Biochemist: The target is a bacterial 5-carboxymethyl-2-hydroxymuconate isomerase: MPHFVVDCSAEILQHHSEEAIALQLHRVAAASDLFDIGDIKVRLNPYAKYLVGGKPEPFIHVFASIMQGRTIEQRAALSRAVVEKLVELFPHVPNIAMNVSEFEKATYCNRSMLQPPC

The starting design is a 94-residue minibinder: GSSRSYSDAYADAAAVLVEEMREREGLWRSDPERFKEEMLRLLRERGREAAGEPQLARAYARIVRILAFAKPDPELFEERYRIHARVVEAARAR

How does it sit?

Structural biologist: Every structure and effect on binding here is computed, not measured. From binder helix 1, Tyr6 lies against target His92 and Pro94, Ser7 against Pro58, and Tyr10 against Pro91 and His92, all in loops. From helix 4, Ile83 and His84 meet target Pro91, while Val87 touches target His15 and His92. Binder Arg86 hydrogen-bonds to target His16 and the His15 backbone. Target Glu88 forms a salt bridge with binder Arg80 but also has the like-charged binder Glu79 nearby.

Biochemist: With that as the baseline, if I introduce Val87Ala into the binder, does binding go down?

Structural biologist: Yes, predicted binding drops. No reliable pose emerges, but alanine is probably too short to span target His15 and His92.

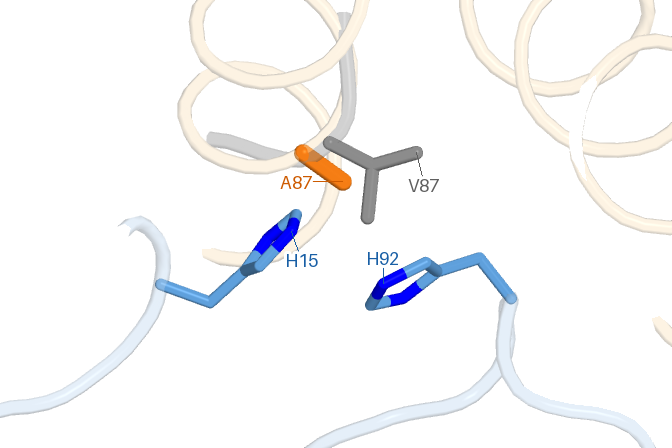
Val87Ala overlaid on the baseline pose by target His15 and His92, with the old side chain gray, the new orange and target residues blue. In every panel, a dashed line is a polar contact in that particular model; the description keeps to bonds found in a majority of the models.

Biochemist: Is Arg80Met worth synthesizing for tighter binding?

Structural biologist: No, it is predicted to bind worse. Its placement is uncertain, though neutral methionine cannot keep arginine's salt bridge to target Glu88.

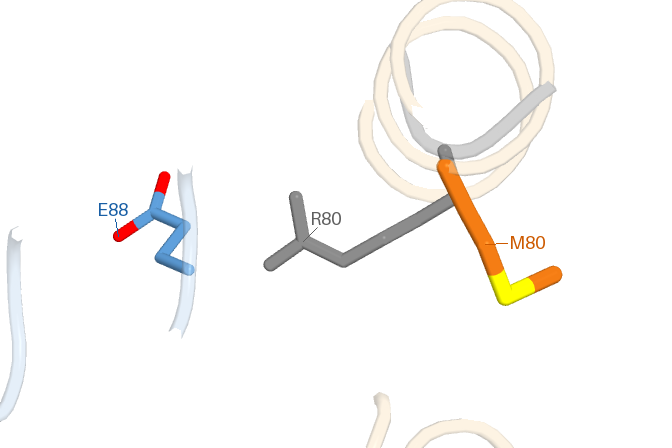
Arg80Met beside target Glu88.

Biochemist: How does Val87Asn alter the interaction?

Structural biologist: The modelled interaction is diminished, with no dependable pose. A polar amide may suit the faces of the two target histidines less well than valine's methyl groups.

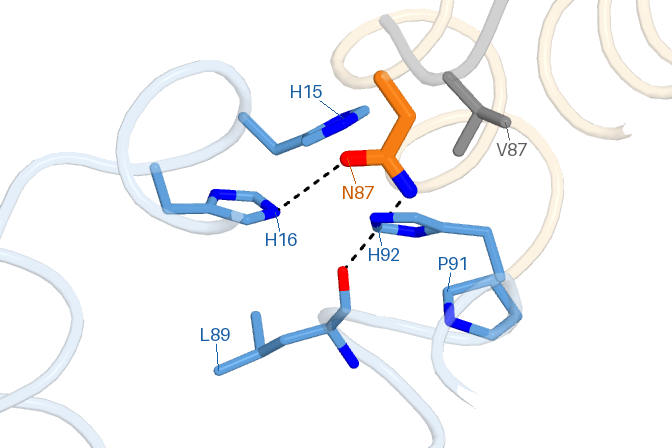
Val87Asn among target His15, His16, Leu89, Pro91 and His92.

Biochemist: Is His84Ser going to bind worse?

Structural biologist: Yes, worse, by prediction. The new contacts are unresolved, but serine presumably gives up the ring's packing against target Pro91.

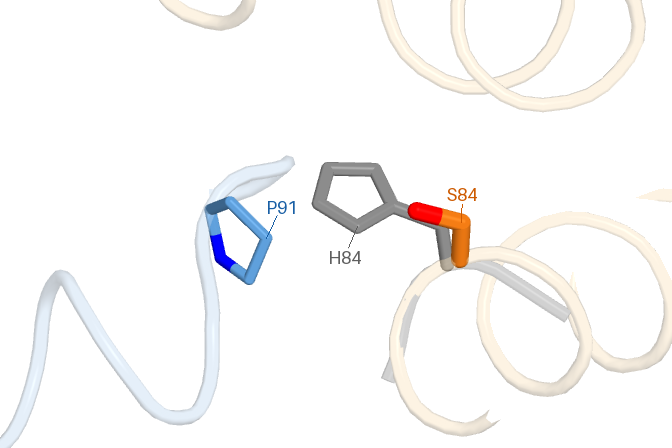
His84Ser overlaid on the baseline pose by target Pro91.

Biochemist: Predict the consequence of Ala90Gln for target engagement.

Structural biologist: Stronger engagement is expected. Near the end of helix 4, alanine only grazes target Gln14 and His15, whereas the longer glutamine rests against both. That apparently outweighs binder Arg86 losing its hydrogen bond to target His16. This becomes the baseline.

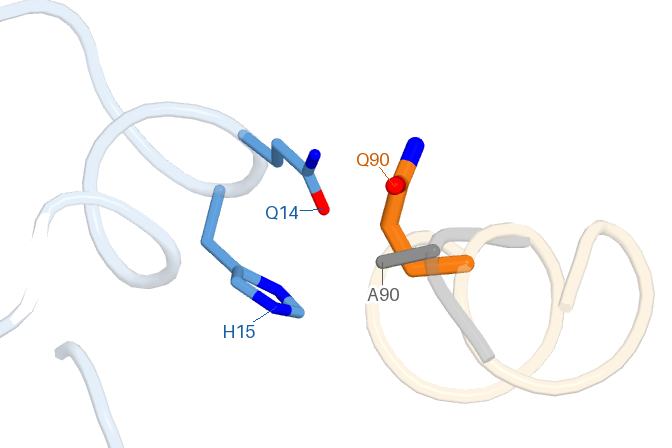
Ala90Gln beside target Gln14 and His15.

Biochemist: If that baseline acquires Arg86Asn, which way does binding move?

Structural biologist: Downward, in the prediction. Arginine now hydrogen-bonds to the backbone of target Gln14, and asparagine bonds to His15 instead. Keeping a hydrogen bond seems insufficient, so arginine's reach or charge may matter.

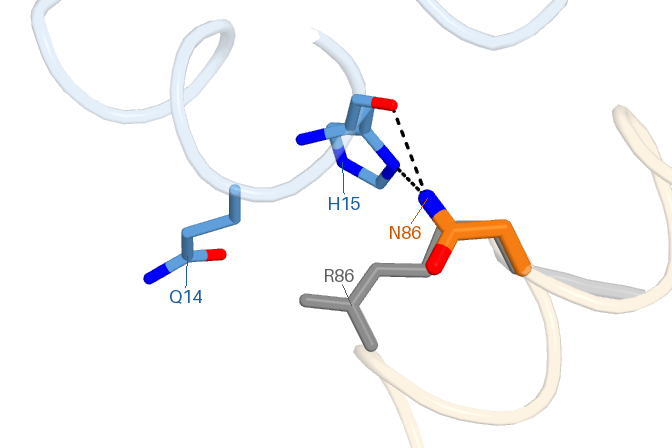
Arg86Asn beside target Gln14 and His15.

Biochemist: If I introduce His84Tyr, does binding go down?

Structural biologist: Yes, predicted binding drops sharply, and the binder has no clear placement. The larger ring may not fit where histidine meets target Pro91.

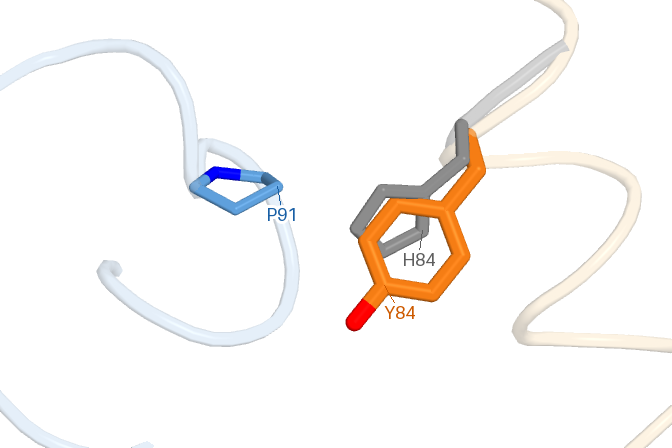
His84Tyr overlaid on the baseline pose by target Pro91.

Biochemist: Is Tyr6Ser/Ile83Thr worth making?

Structural biologist: No, it is expected to bind far worse. In the baseline, the tyrosine covers target His92 and Pro94, and the isoleucine Leu89 and Pro91. Smaller polar residues plausibly weaken both patches, but the pose is uncertain and this step cannot apportion blame.

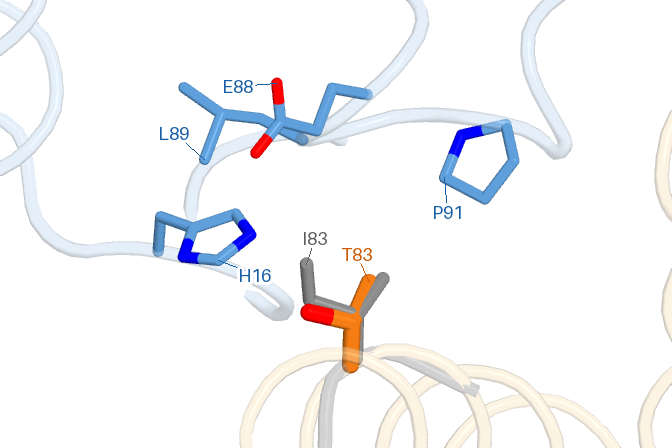
Ile83Thr overlaid on the baseline pose by target His16, Glu88, Leu89 and Pro91.

Biochemist: What does Ile83Val/Arg86Tyr do to the interaction?

Structural biologist: The computed interaction is greatly diminished, leaving no trustworthy pose. Valine offers target Leu89 and Pro91 one carbon fewer, and tyrosine may forfeit arginine's bond to the target Gln14 backbone. Either or both could be responsible.

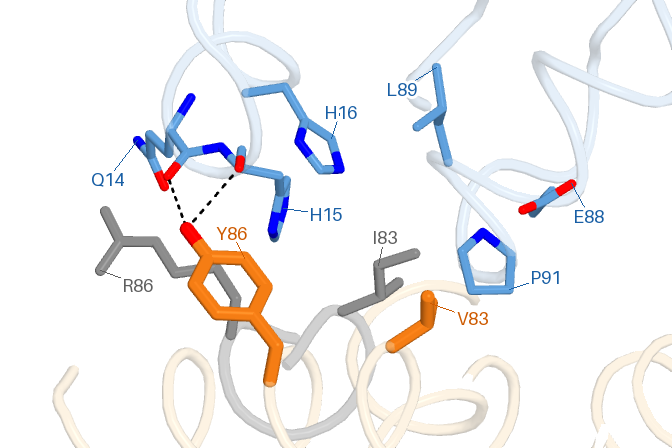
Ile83Val/Arg86Tyr among target Gln14, His15, His16, Glu88, Leu89 and Pro91.

Biochemist: Will His84Met bind worse?

Structural biologist: Yes, far worse in the model, with no settled pose. Since small, aromatic and flexible replacements all lose, histidine's particular shape and polarity seem to suit the spot by target Pro91.

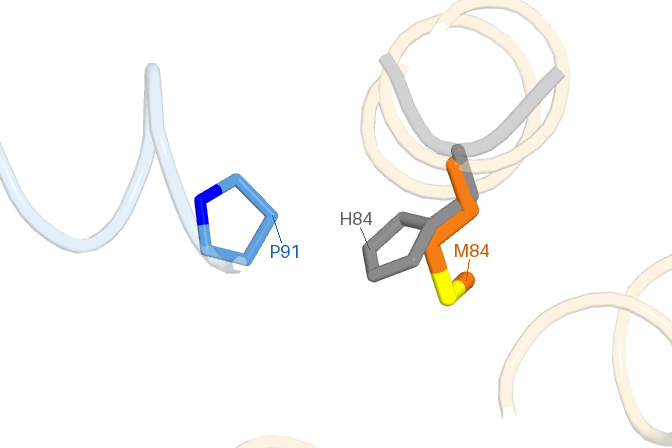
His84Met beside target Pro91.

Biochemist: What do you predict for engagement with Arg86Gln?

Structural biologist: Much weaker engagement is predicted. The geometry is unclear, but glutamine is shorter than arginine and neutral, and may not sustain the bond to the target Gln14 backbone.

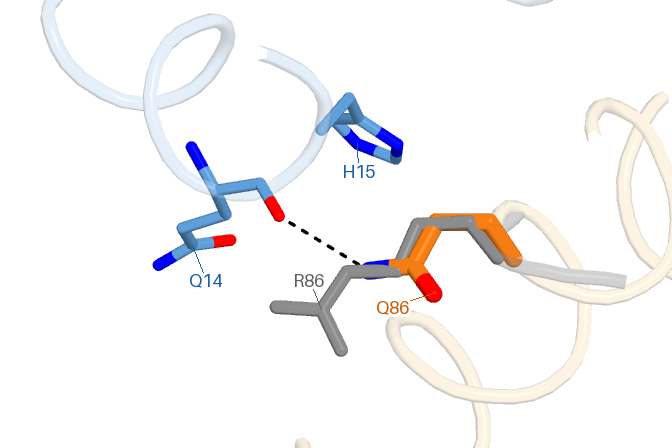
Arg86Gln beside target Gln14 and His15.

Biochemist: Suppose the baseline acquires Gln90Phe. Where does binding go?

Structural biologist: Steeply downward, as modelled, and no convincing pose remains. A rigid nonpolar ring probably suits target Gln14 and His15 less well than a flexible amide.

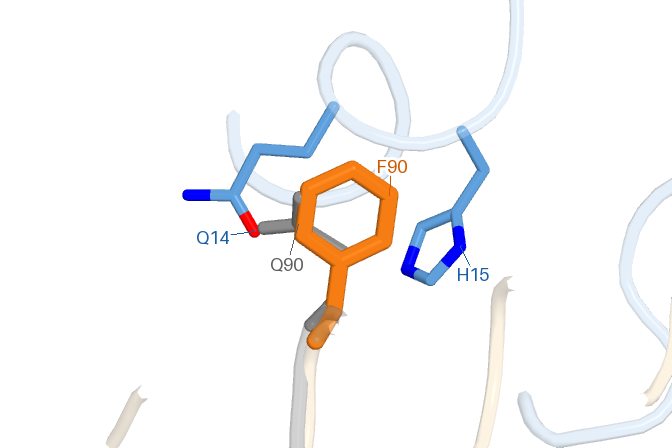
Gln90Phe beside target Gln14 and His15.

Biochemist: If I introduce Phe69Arg, does binding go down?

Structural biologist: No, predicted binding goes up. On helix 3, phenylalanine has no persistent target contact, while arginine just reaches target Glu84. The contact is marginal, but opposite charges attract at a distance, which may explain the gain. The substitution joins Ala90Gln in the baseline.

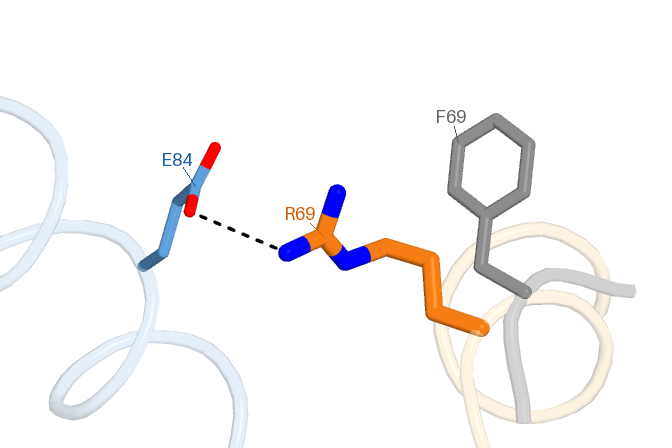
Phe69Arg beside target Glu84.

Biochemist: Would Tyr6Ala/Tyr10Ile be worth synthesizing?

Structural biologist: No, its predicted binding is far worse, and it cannot be placed reliably. Removing both rings likely uncovers target Pro91, His92 and Pro94, though their separate contributions are unknown.

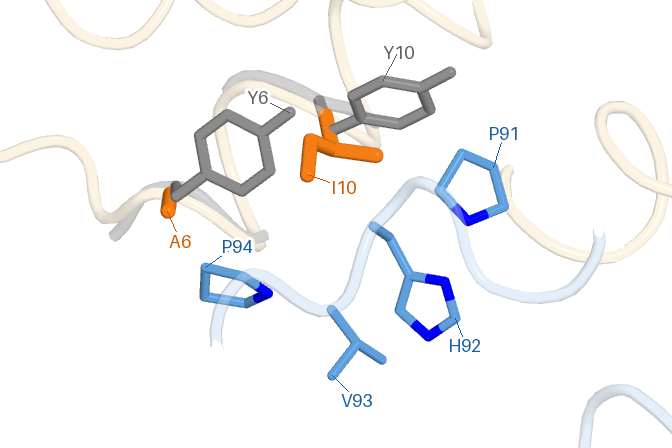
Tyr6Ala/Tyr10Ile overlaid on the baseline pose by target Pro91, His92, Val93 and Pro94.

Biochemist: State how Val87Leu alters the interaction.

Structural biologist: The predicted interaction is greatly diminished. Valine now touches only target His92, while leucine also reaches His15 and Pro91. Those contacts do not explain the loss, although crowding is possible.

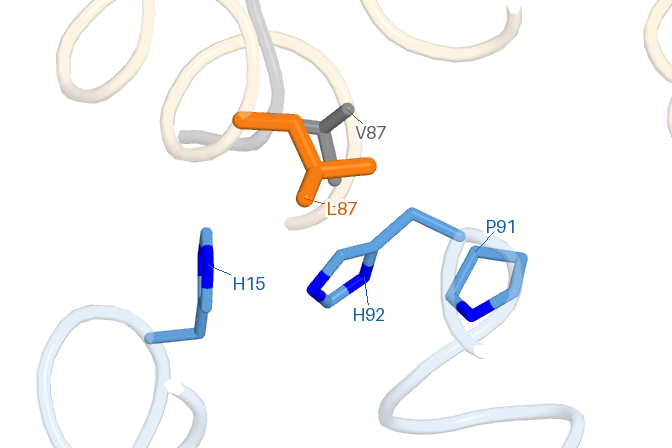
Val87Leu among target His15, Pro91 and His92.

Biochemist: Is Tyr6Phe/Val87Leu going to bind worse?

Structural biologist: Yes, it is computed to be worse. Phenylalanine keeps tyrosine's packing on target His92 and Pro94, and leucine again adds His15 and Pro91. Binder Arg62 gains packing on target Pro91 and hydrogen bonds to the Pro91 and Val93 backbones. The loss is smaller than with Val87Leu alone, so phenylalanine may partly compensate, but neither substitution is kept.

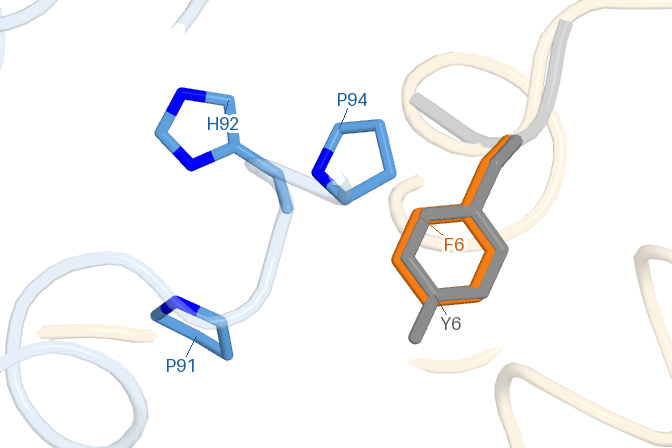
Tyr6Phe beside target Pro91, His92 and Pro94.

Biochemist: Predict the consequence of Ser7Thr/Arg62Met.

Structural biologist: Engagement is predicted to strengthen. Threonine keeps the hydrogen bond that serine now makes to the target His92 backbone and, with an extra methyl group, also packs against that residue. On helix 3, methionine contacts the target's Val87 as arginine does, without bringing a charge to that nonpolar side chain. Binder Tyr6 gains a hydrogen bond to the target Pro91 backbone, and binder Arg65 a salt bridge to target Glu84. Both substitutions enter the baseline, and neither can take sole credit.

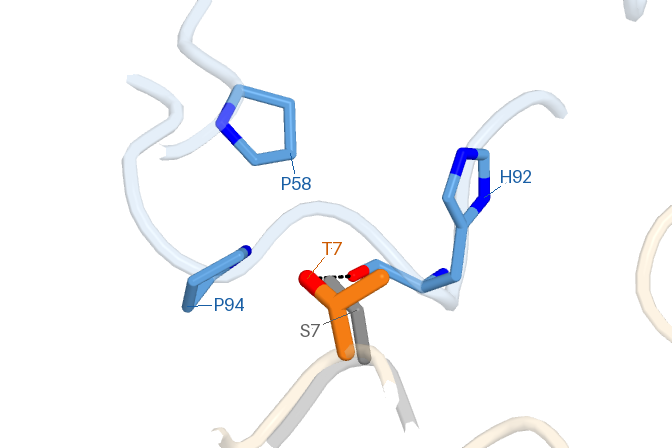
Ser7Thr beside target Pro58, His92 and Pro94.

Biochemist: If this baseline acquires Trp28Tyr, which way does binding move?

Structural biologist: Probably nowhere; the prediction stays flat. Neither ring at this helix 1 position holds a target contact. Binder Ile66 picks up packing on target Pro91 without evident benefit, so the baseline stands.

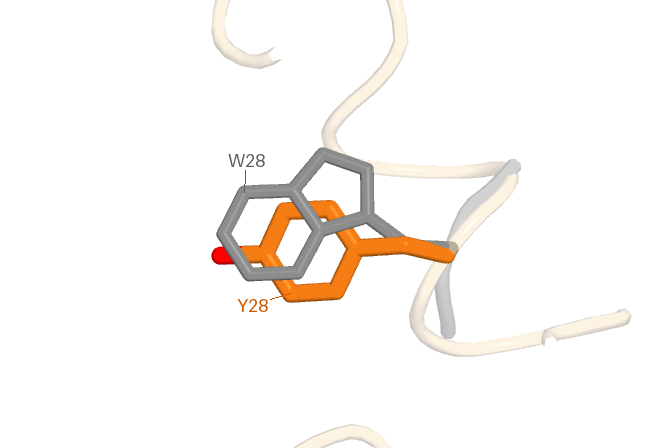
Trp28Tyr, with no target residue close enough to draw.

Biochemist: And if I introduce Arg69Met/Ile83Leu, does binding go down?

Structural biologist: Yes, predicted binding falls steeply. Binder Arg69 by now forms a salt bridge with target Glu84, whereas methionine makes no lasting contact. Isoleucine touches target His16, Leu89 and Pro91, but the differently branched leucine keeps only Pro91. The binder also loses the Arg65 salt bridge and packing by Thr7 and His84. New packing by its Ile66 and Arg86, on target Pro91 and His15 respectively, apparently cannot compensate. This step does not separate the two substitutions.

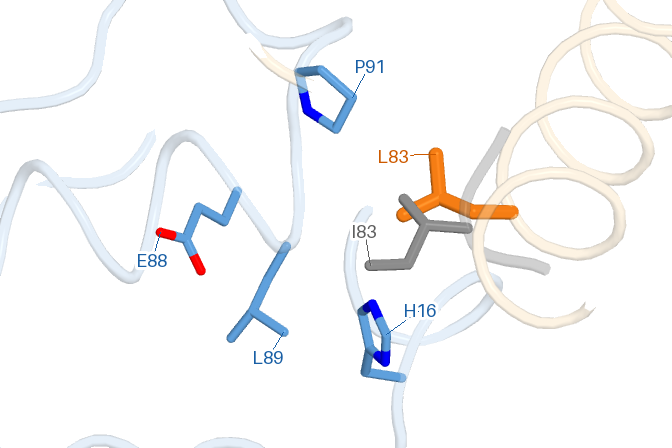
Ile83Leu among target His16, Glu88, Leu89 and Pro91.

Biochemist: Which design ranks best overall?

Structural biologist: Ser7Thr/Arg62Met/Phe69Arg/Ala90Gln, with a confidently modelled interface and predicted binding far better than the start: GSSRSYTDAYADAAAVLVEEMREREGLWRSDPERFKEEMLRLLRERGREAAGEPQLARAYAMIVRILARAKPDPELFEERYRIHARVVEQARAR

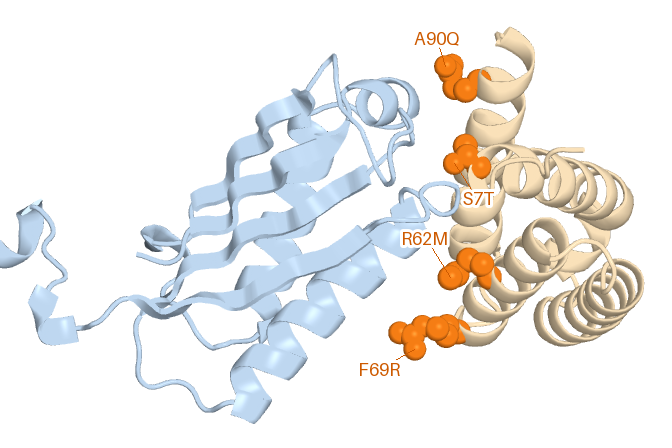
The final complex, target pale blue and binder pale orange, with side chains that differ from the start as orange spheres.

Biochemist: So what does this target want from a binder?

Structural biologist: The predictions favor close packing around the target loop from Pro91 to Pro94, using aromatic rings at binder positions 6 and 10, plus Ile83, His84 and Val87. Binder Thr7 and Met62 are favored as a pair, one bonding to that loop and the other joining Ile66 against the target's Val87. Positive charge suits the target's acidic helix, with binder Arg65 and Arg69 facing Glu84 and binder Arg80 facing Glu88. Around target Gln14 and His15, the long polar side chains of binder Arg86 and Gln90 do best.

On the binder, the predictions argue against stripping both helix 1 rings, neutralizing Arg80, shortening Arg86, replacing His84 or putting phenylalanine at 90. Position 87 prefers valine to the smaller, larger and polar alternatives tried. Ile83 also looks best kept, though it is only ever changed alongside another residue.